A leucine on a helix, flanked by other nonpolar side chains and lying near a short stretch of strand, marks the binding site on the target, an SCP2 domain-containing protein from Micromonosporaceae. The binder is a 115-residue nanobody. All structures here are computer models, and every effect on binding is predicted from them rather than measured.

Target sequence: MSEATTAFFKDLERRGYEPLLMKTTGTVRFDLHEGAHTTHWFVRIDRGQLRVSREDLKADATIGLSPALFEELAAGRKHGIAASLRGDLTVSGDPRLFVQVERLFPGDPHSRGPRPAFEREVR

Starting nanobody: QLQLVESGGGLVQAGGSMRLSCAASRNIDYYAVGWHRQAPGKQRELVAKIFGGYAYYADSVKGRFTISRDNTKNTVYLQMNSLKVEDTAVYYCAADEIFKPPYYWGQGTQVTVSS

Predicted structure:
């Protein structure tokens, strides 16, 4: 749903700073595919400072997925790494940034505080 | 150059268990590492893959096989339980950058499940 997607990125812009990304610098672009149509969301990270735009620019990592999958990620019902292993999203560029950007999503274990590492089954 | 060496294969009776190991020659933190298998006369198929604490399993092995990783040893394991004759294959360890086809393959280890 475009409302949930828009709300997620507006929240990132309003947040402005993410301490889990304080050692992260780079650019990540989300390409939301709706058939032949693609919507772009561009996230610039500068040592935890977040800026969001709609620019269609080359990023250090590019993540392609459906809007429906994005809603699941934004709601914390699914995780981007698990989705990539299922083949439900694509990533190009820097895999480190892909792993780090997952910390912006509510489903990531690191975003919910520290806990023992456990293997998770793909959902 | 990443090198992968499989071990742990062999002969096992149906219903039994076996653990395969895949030792990597260097750090694998940013590689998806997994197991493929090829039975005689069939195409090689993905069995399981692990990255970042998440795992994928083919439907045919889900619930019976478990993939895990020990980063201190740069080693990935495949625990195979409730083995069936149709699990008989050469099992290959493979690694890729998470979003590309596998670039690195081991030599394979034979798993034979007898009835």
């Amino acid at each position: 749903m475009s409302e949930a997607t828009t709300a997620f990125f507006k929240d990132l812009e309003r947040r402005g700073y993410e301490p889990l990304l304080m050692k992260t610098t780079g650019t990540v672009r989300f390409d939301l595919h709706e058939g032949a149509h693609t919507t772009h969301w561009f996230v610039r990270i500068d040592r935890g400072q977040l800026r969001v735009s709609r620019e269609d620019l080359k990023a250090d990592a590019t993540i392609g997925l459906s809007p429906a999958l994005f809603e699941e990620l934004a709601a914390g019902r699914k995780h981007g790494i698990a989705a990539s292993l299922r083949g439900d999203l694509t990533v190009s560029g820097d895999p480190r940034l892909f792993v780090q950007v997952e910390r912006l999503f509510p489903g990531d274990p690191h975003s919910r505080g520290p806990r023992p590492a456990f293997e998770r089954e793909v959902r | 150059q990443l090198q992968l060496v499989e071990s742990g294969g062999g002969l096992v009776q149906a219903g039994g268990s076996m653990r395969l190991s895949c030792a990597a020659s260097r750090n694998i933190d940013y590689y998806a590492v997994g197991w493929h298998r090829q039975a005689p006369g069939k195409q090689r198929e993905l069995v399981a893959k692990i990255f970042g604490g998440y795992a994928y399993y083919a439907d045919s092995v889900k619930g019976r096989f478990t993939i895990s990783r020990d980063n201190t040893k740069n080693t990935v394991y495949l625990q195979m339980n409730s083995l069936k004759v149709e699990d008989t294959a050469v099992y290959y360890c493979a690694a890729d950058e998470i979003f590309k086809p596998p670039y690195y393959w081991g030599q394979g280890t034979q798993v034979t499940v007898s009835s």

Numbering is sequential along each chain and follows no antibody scheme. The leucine, target Leu85, initially meets binder Lys49, Phe51 and Tyr56 of CDR2. Each trial makes one or more swaps in the running best, beginning with the starting nanobody, so a swapped residue is always the binder's.

Trial 1 puts alanine in place of Gly53, tryptophan in place of Tyr54 and arginine in place of Tyr56. Gly53 grazes target residues 118 to 120, Tyr54 hydrogen-bonds to target His79 and rests against Ile81, Ala82 and Arg120, and Tyr56 covers target Leu85 and Arg86. The variant's engagement with the target is predicted to fade. No reliable pose emerges, and the three effects cannot be separated.

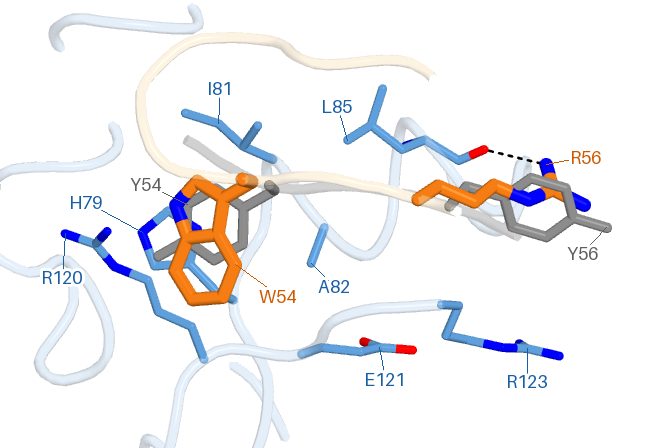
Tryptophan in place of Tyr54 and arginine in place of Tyr56, with old side chains gray, new ones orange and target residues, including His79 and Leu85, blue. The close-ups each come from a single predicted structure, whose polar contacts are dashed; a bond that most other predictions lack is treated as absent in the text.

Trial 2 combines valine in place of Lys49, methionine in place of Gly52 and tryptophan in place of Phe99. Lys49 contacts target Leu85, Gly52 brushes target Ile81, and Phe99, in CDR3, meets target Val91, Pro95 and Phe98. The computed strength of binding shrinks. Without a dependable model of the complex, no single swap can be blamed.

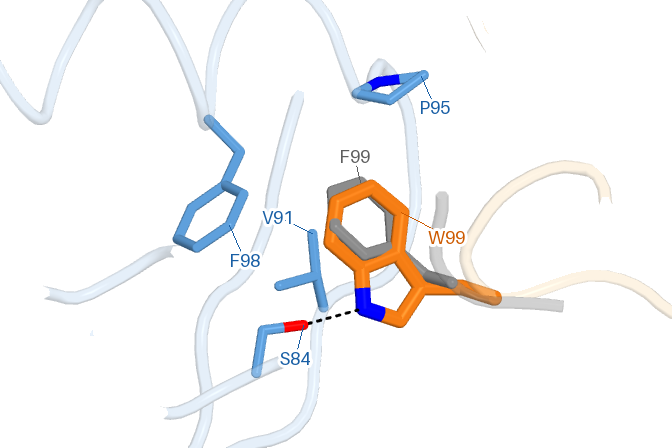
Tryptophan in place of Phe99, near target Val91, Pro95 and Phe98.

Trial 3 tests threonine in place of Tyr54, the hydrogen-bond partner of target His79. The binder is expected to hold the target less firmly. Its placement is uncertain, but threonine is probably too short to reach the histidine while also covering target Ile81 and Ala82.

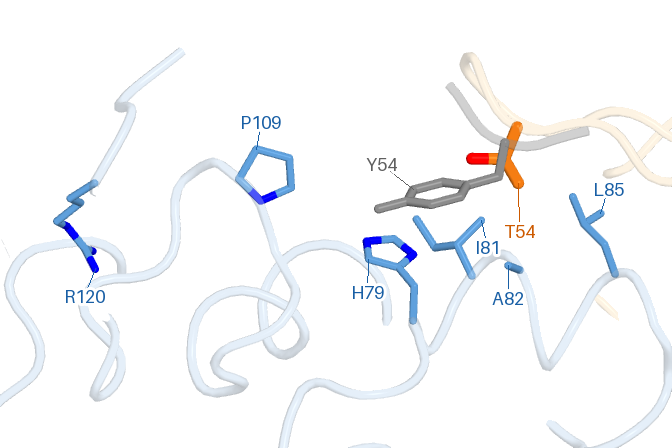
Threonine in place of Tyr54, near target His79, Ile81 and Ala82.

Trial 4 brings valine in place of Ala32 in CDR1, tryptophan in place of Gly52 in CDR2 and leucine in place of Ile98 in CDR3. Ala32 has no lasting contact, Gly52 skims target Ile81, and Ile98 skims target Ser84 and Pro95. The swaps render the binder more potent in the prediction, and this variant becomes the running best. In a shifted pose, Val32 meets target Leu85, Trp52 meets target Val99 and Pro114, and Leu98 meets target Pro95 and Phe98. Binder Lys49 also gains a hydrogen bond to the backbone of target Leu85. Burying more nonpolar surface plausibly helps, though the trial isolates no swap.

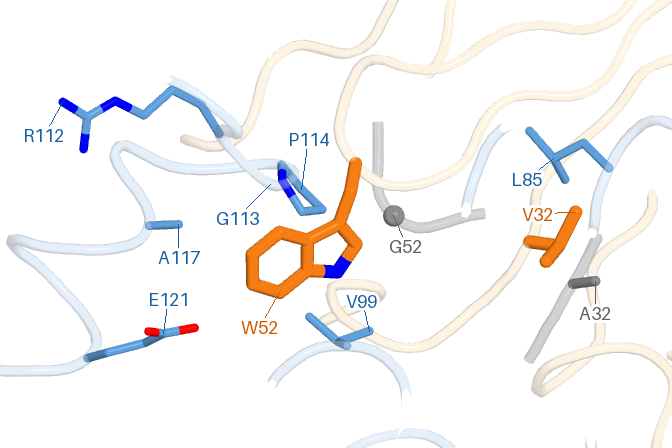
Tryptophan in place of Gly52 and valine in place of Ala32, near target Leu85, Val99 and Pro114.

Trial 5 puts glutamate in place of Tyr30, isoleucine in place of Phe51 and tryptophan in place of Leu98. Tyr30, in CDR1, lies against target Arg96 and Val99, Phe51 against target Ile81, Leu85 and Val99, and Leu98 against target Pro95 and Phe98. The predicted effect on affinity is strongly detrimental. No convincing pose is found; lost aromatic packing or crowding by the tryptophan could be responsible.

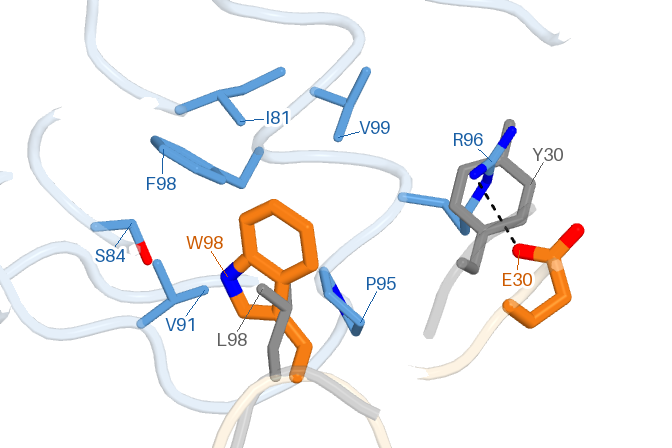
Tryptophan in place of Leu98 and glutamate in place of Tyr30, near target Pro95, Arg96 and Phe98.

Trial 6 returns isoleucine in place of Leu98, which touches target Pro95 and Phe98. Modelled engagement remains about steady, and leucine stays. Isoleucine makes the same contacts, suggesting that the gain in trial 4 owes more to binder Val32, Trp52 or both.

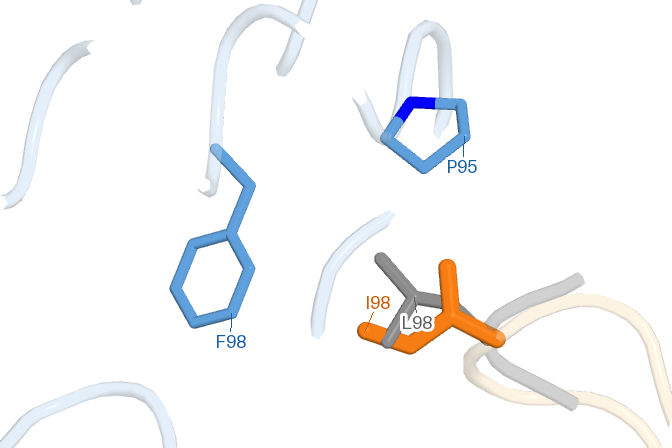
Isoleucine in place of Leu98, beside target Pro95 and Phe98.

Trial 7 tests leucine in place of Lys49, which leans on target Leu85 and hydrogen-bonds to its backbone. Predicted binding strength shrinks sharply, and the complex has no clear geometry. Leucine is nonpolar like the stem of lysine, but its side chain cannot donate a hydrogen bond, a likely cause of the loss.

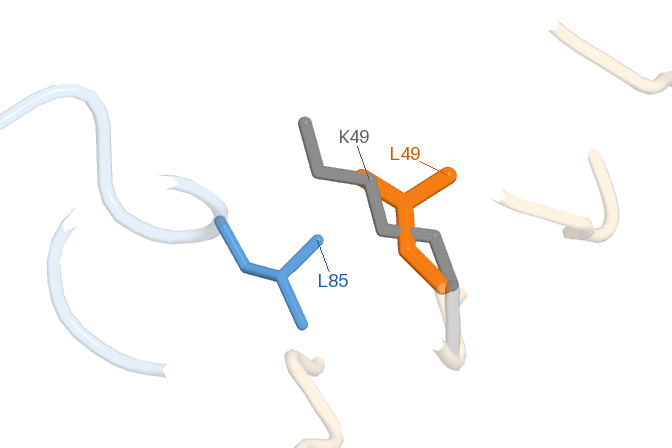
Leucine in place of Lys49, overlaid on the earlier design's pose beside target Leu85.

Trial 8 puts threonine in place of Lys100, a CDR3 residue hydrogen-bonded to the backbone of target Gly93. The binder is predicted to hold the target about as firmly, and lysine is retained. The pose moves, and threonine only grazes target Pro95, so this lysine's bond appears dispensable.

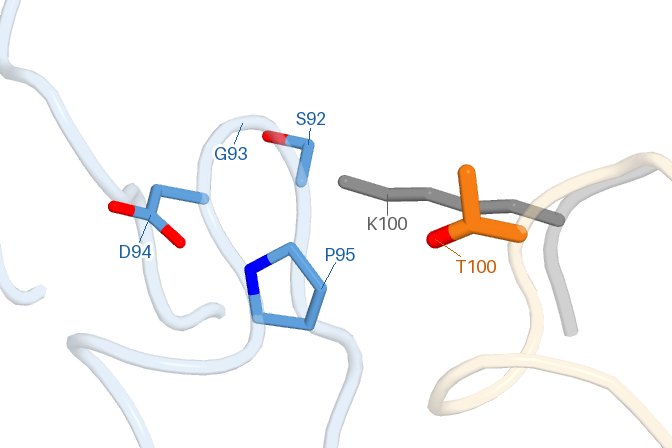
Threonine in place of Lys100, near target Gly93 and Pro95.

Trial 9 introduces arginine in place of Tyr56, which lies over target Leu85 and Arg86. The swap renders the modelled binder neither more nor less potent and is not carried forward. Arginine touches the same pair, its long stem and flat head perhaps standing in for the ring.

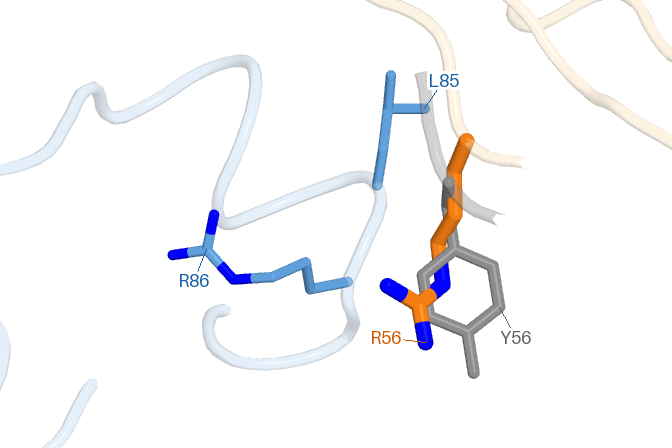
Arginine in place of Tyr56, beside target Leu85 and Arg86.

Trial 10 tests asparagine in place of Phe99, which in the running best only brushes target Ser84. The expected effect on affinity is strongly beneficial, and the variant becomes the running best. As the pose adjusts, Asn99 hydrogen-bonds to target Ser84 and to the backbone of Leu89 and Val91, and rests against Thr90. A compact polar side chain probably satisfies groups along the target's strand that a phenyl ring cannot.

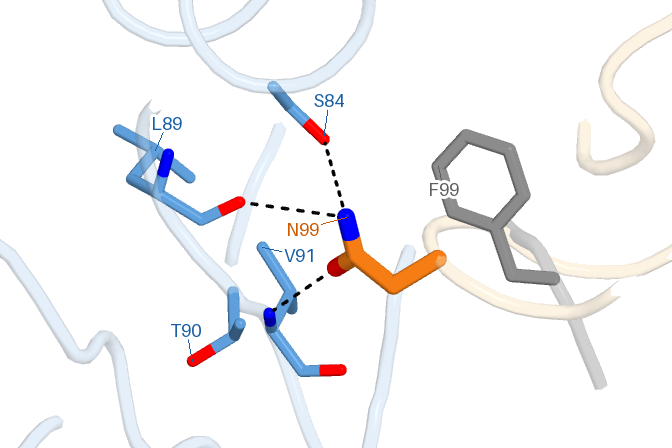
Asparagine in place of Phe99, among target Ser84, Leu89, Thr90 and Val91.

Trial 11 puts tryptophan in place of Tyr56, still over target Leu85 and Arg86. Predicted engagement is essentially unchanged, so tyrosine remains. Tryptophan keeps both contacts, and a change of pose brings binder Trp52 against target Ile81, apparently with no net benefit.

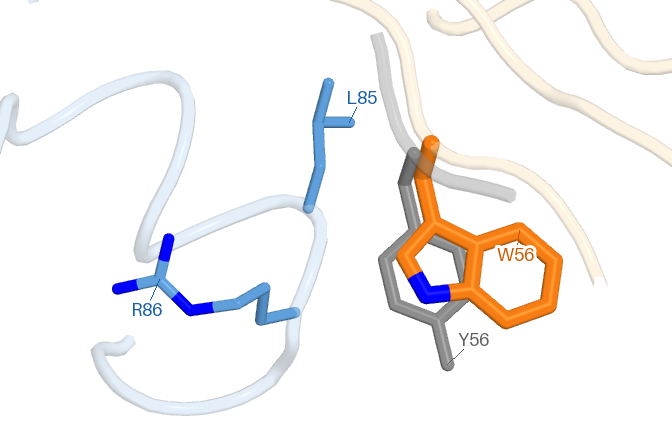
Tryptophan in place of Tyr56, beside target Leu85 and Arg86.

Trial 12 introduces serine in place of Asn99, the hydrogen-bond partner of target Ser84, Leu89 and Val91. The computed strength of binding persists, and asparagine is kept. In an altered pose, serine still touches target Thr90 and bonds to the Val91 backbone. A small polar residue that reaches the strand may therefore be enough.

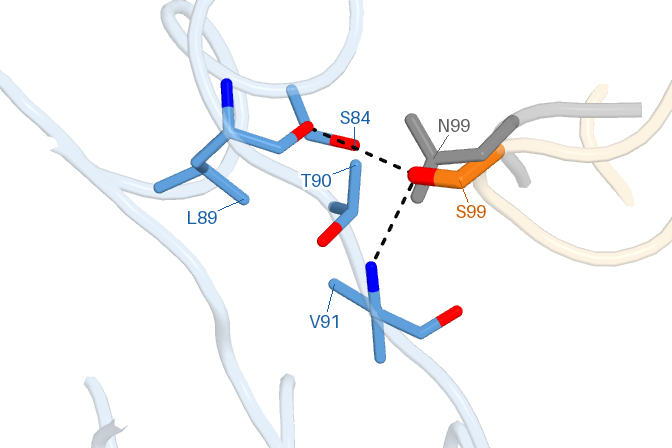
Serine in place of Asn99, among target Ser84, Leu89, Thr90 and Val91.

Trial 13 tests phenylalanine in place of Lys49, which contacts target Leu85 and bonds to its backbone. The binder is expected to hold the target far less firmly, and it cannot be placed reliably. Like leucine, the ring lacks a hydrogen-bond donor, and its bulk may add to the cost.

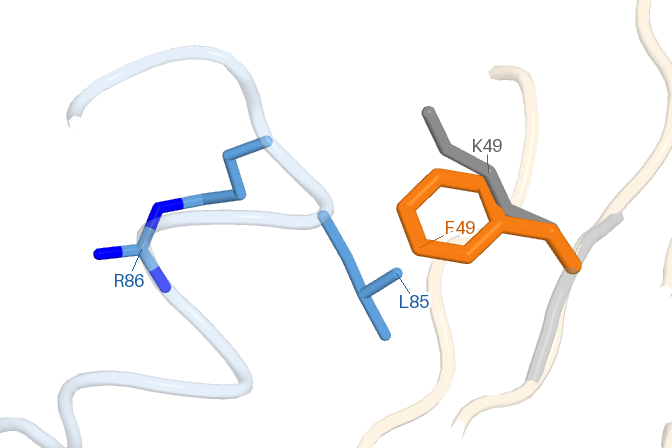
Phenylalanine in place of Lys49, overlaid on the earlier design's pose beside target Leu85 and Arg86.

Trial 14 combines leucine in place of Tyr30, tyrosine in place of Ala55 and leucine in place of Asn99. Tyr30 covers target Pro95, Arg96 and Val99, Ala55 in CDR2 grazes target Leu85, and Asn99 bonds to target Ser84, Leu89 and Val91. The swaps render the binder much less potent in the prediction, with no trustworthy pose. Leucine cannot make asparagine's side-chain hydrogen bonds, but the other two swaps may also contribute.

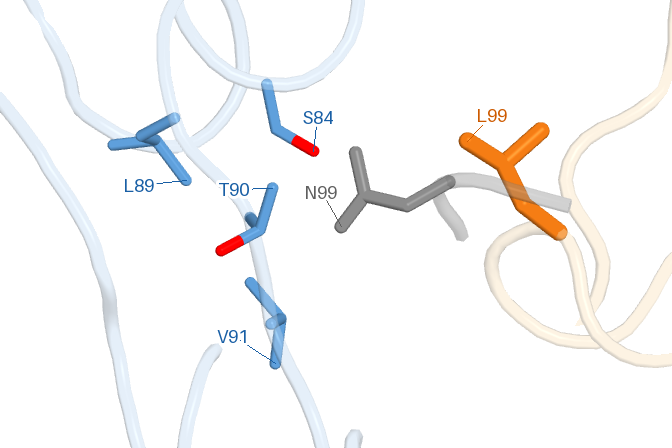
Leucine in place of Asn99, overlaid on the earlier design's pose near target Ser84, Leu89 and Val91.

Trial 15 again puts leucine in place of Lys49, the partner of target Leu85, now in a binder carrying Asn99. The predicted effect on affinity is severely detrimental, and the pose is unresolved. The hydrogen bonds at the strand seemingly cannot compensate for losing the lysine.

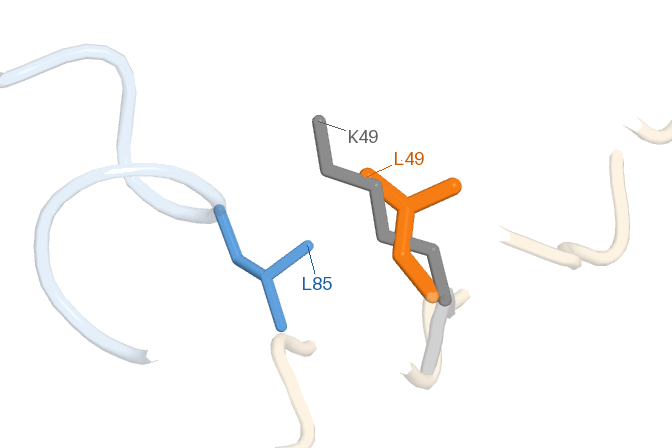
Leucine in place of Lys49, superimposed on the earlier design's pose next to target Leu85.

Trial 16 introduces aspartate in place of Tyr56, which rests on target Leu85 and Arg86. Modelled engagement fades. Aspartate loses that packing and sits close to target Glu121, another negative charge. Repulsion, short reach or both could explain why it fares worse than arginine and tryptophan.

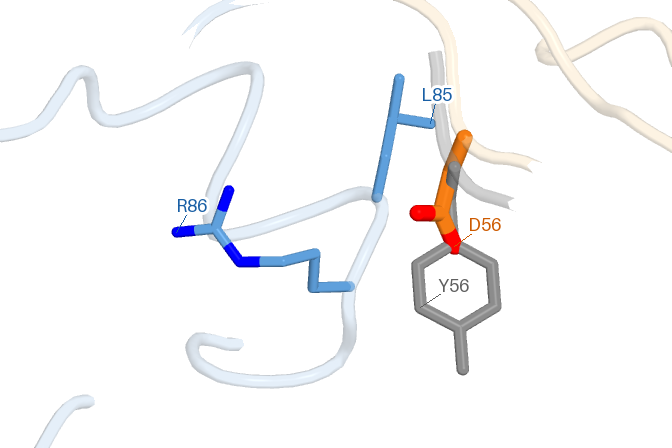
Aspartate in place of Tyr56, beside target Leu85 and Arg86.

Trial 17 puts glycine in place of Asp96, a CDR3 residue with no lasting target contact. The predicted strength of binding grows, and the variant becomes the running best. Glycine makes no steady contact either, so the contacts do not explain the gain.

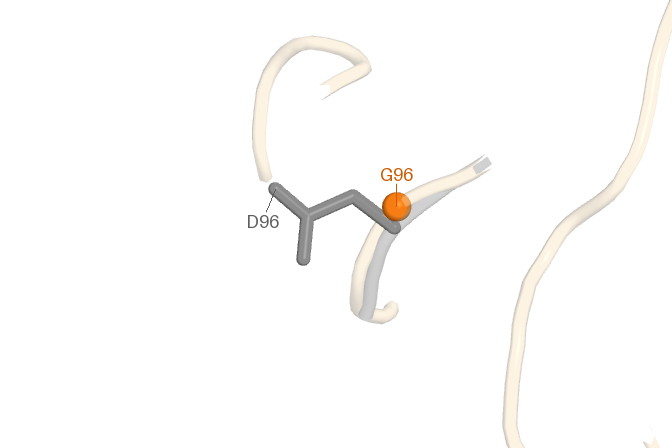
Glycine in place of Asp96, with no target residue near enough to draw.

The best design overall carries Val32, Trp52, Gly96, Leu98 and Asn99. Its interface is modelled with confidence, and it is predicted to bind far better than the starting nanobody.

Final sequence: QLQLVESGGGLVQAGGSMRLSCAASRNIDYYVVGWHRQAPGKQRELVAKIFWGYAYYADSVKGRFTISRDNTKNTVYLQMNSLKVEDTAVYYCAAGELNKPPYYWGQGTQVTVSS

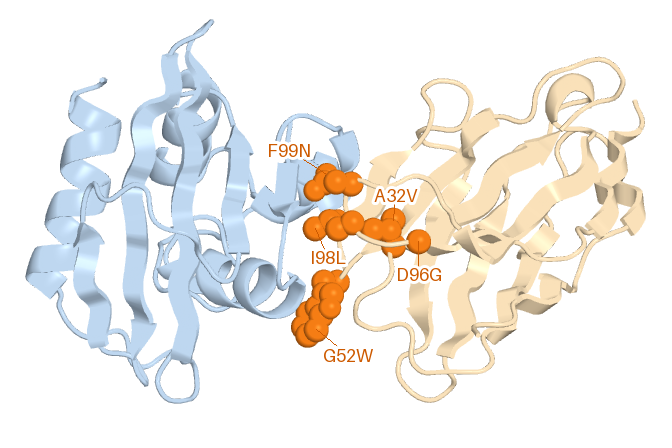
The final complex, with the target pale blue, the binder pale orange and side chains that differ from the start as orange spheres.

The predictions favor a binder that covers the target's nonpolar helical surface and hydrogen-bonds to nearby backbone. Binder Val32, Phe51 and Trp52 together cover target Ile81, Leu85 and Val99, while binder Tyr30 extends the cover to target Pro95 and Arg96, although none of these four is tested alone. Leucine and isoleucine serve about equally at binder position 98, against target Phe98. The favored polar anchors are lysine at 49 for the backbone of target Leu85, tyrosine at 54 for target His79, and asparagine or serine at 99 for the strand at target Val91. Binder position 56 accepts a large side chain, whether tyrosine, tryptophan or arginine, and glycine is preferred to aspartate at 96.

The predictions disfavor nonpolar replacements for binder Lys49, threonine at 54, aspartate at 56 and phenylalanine at 99.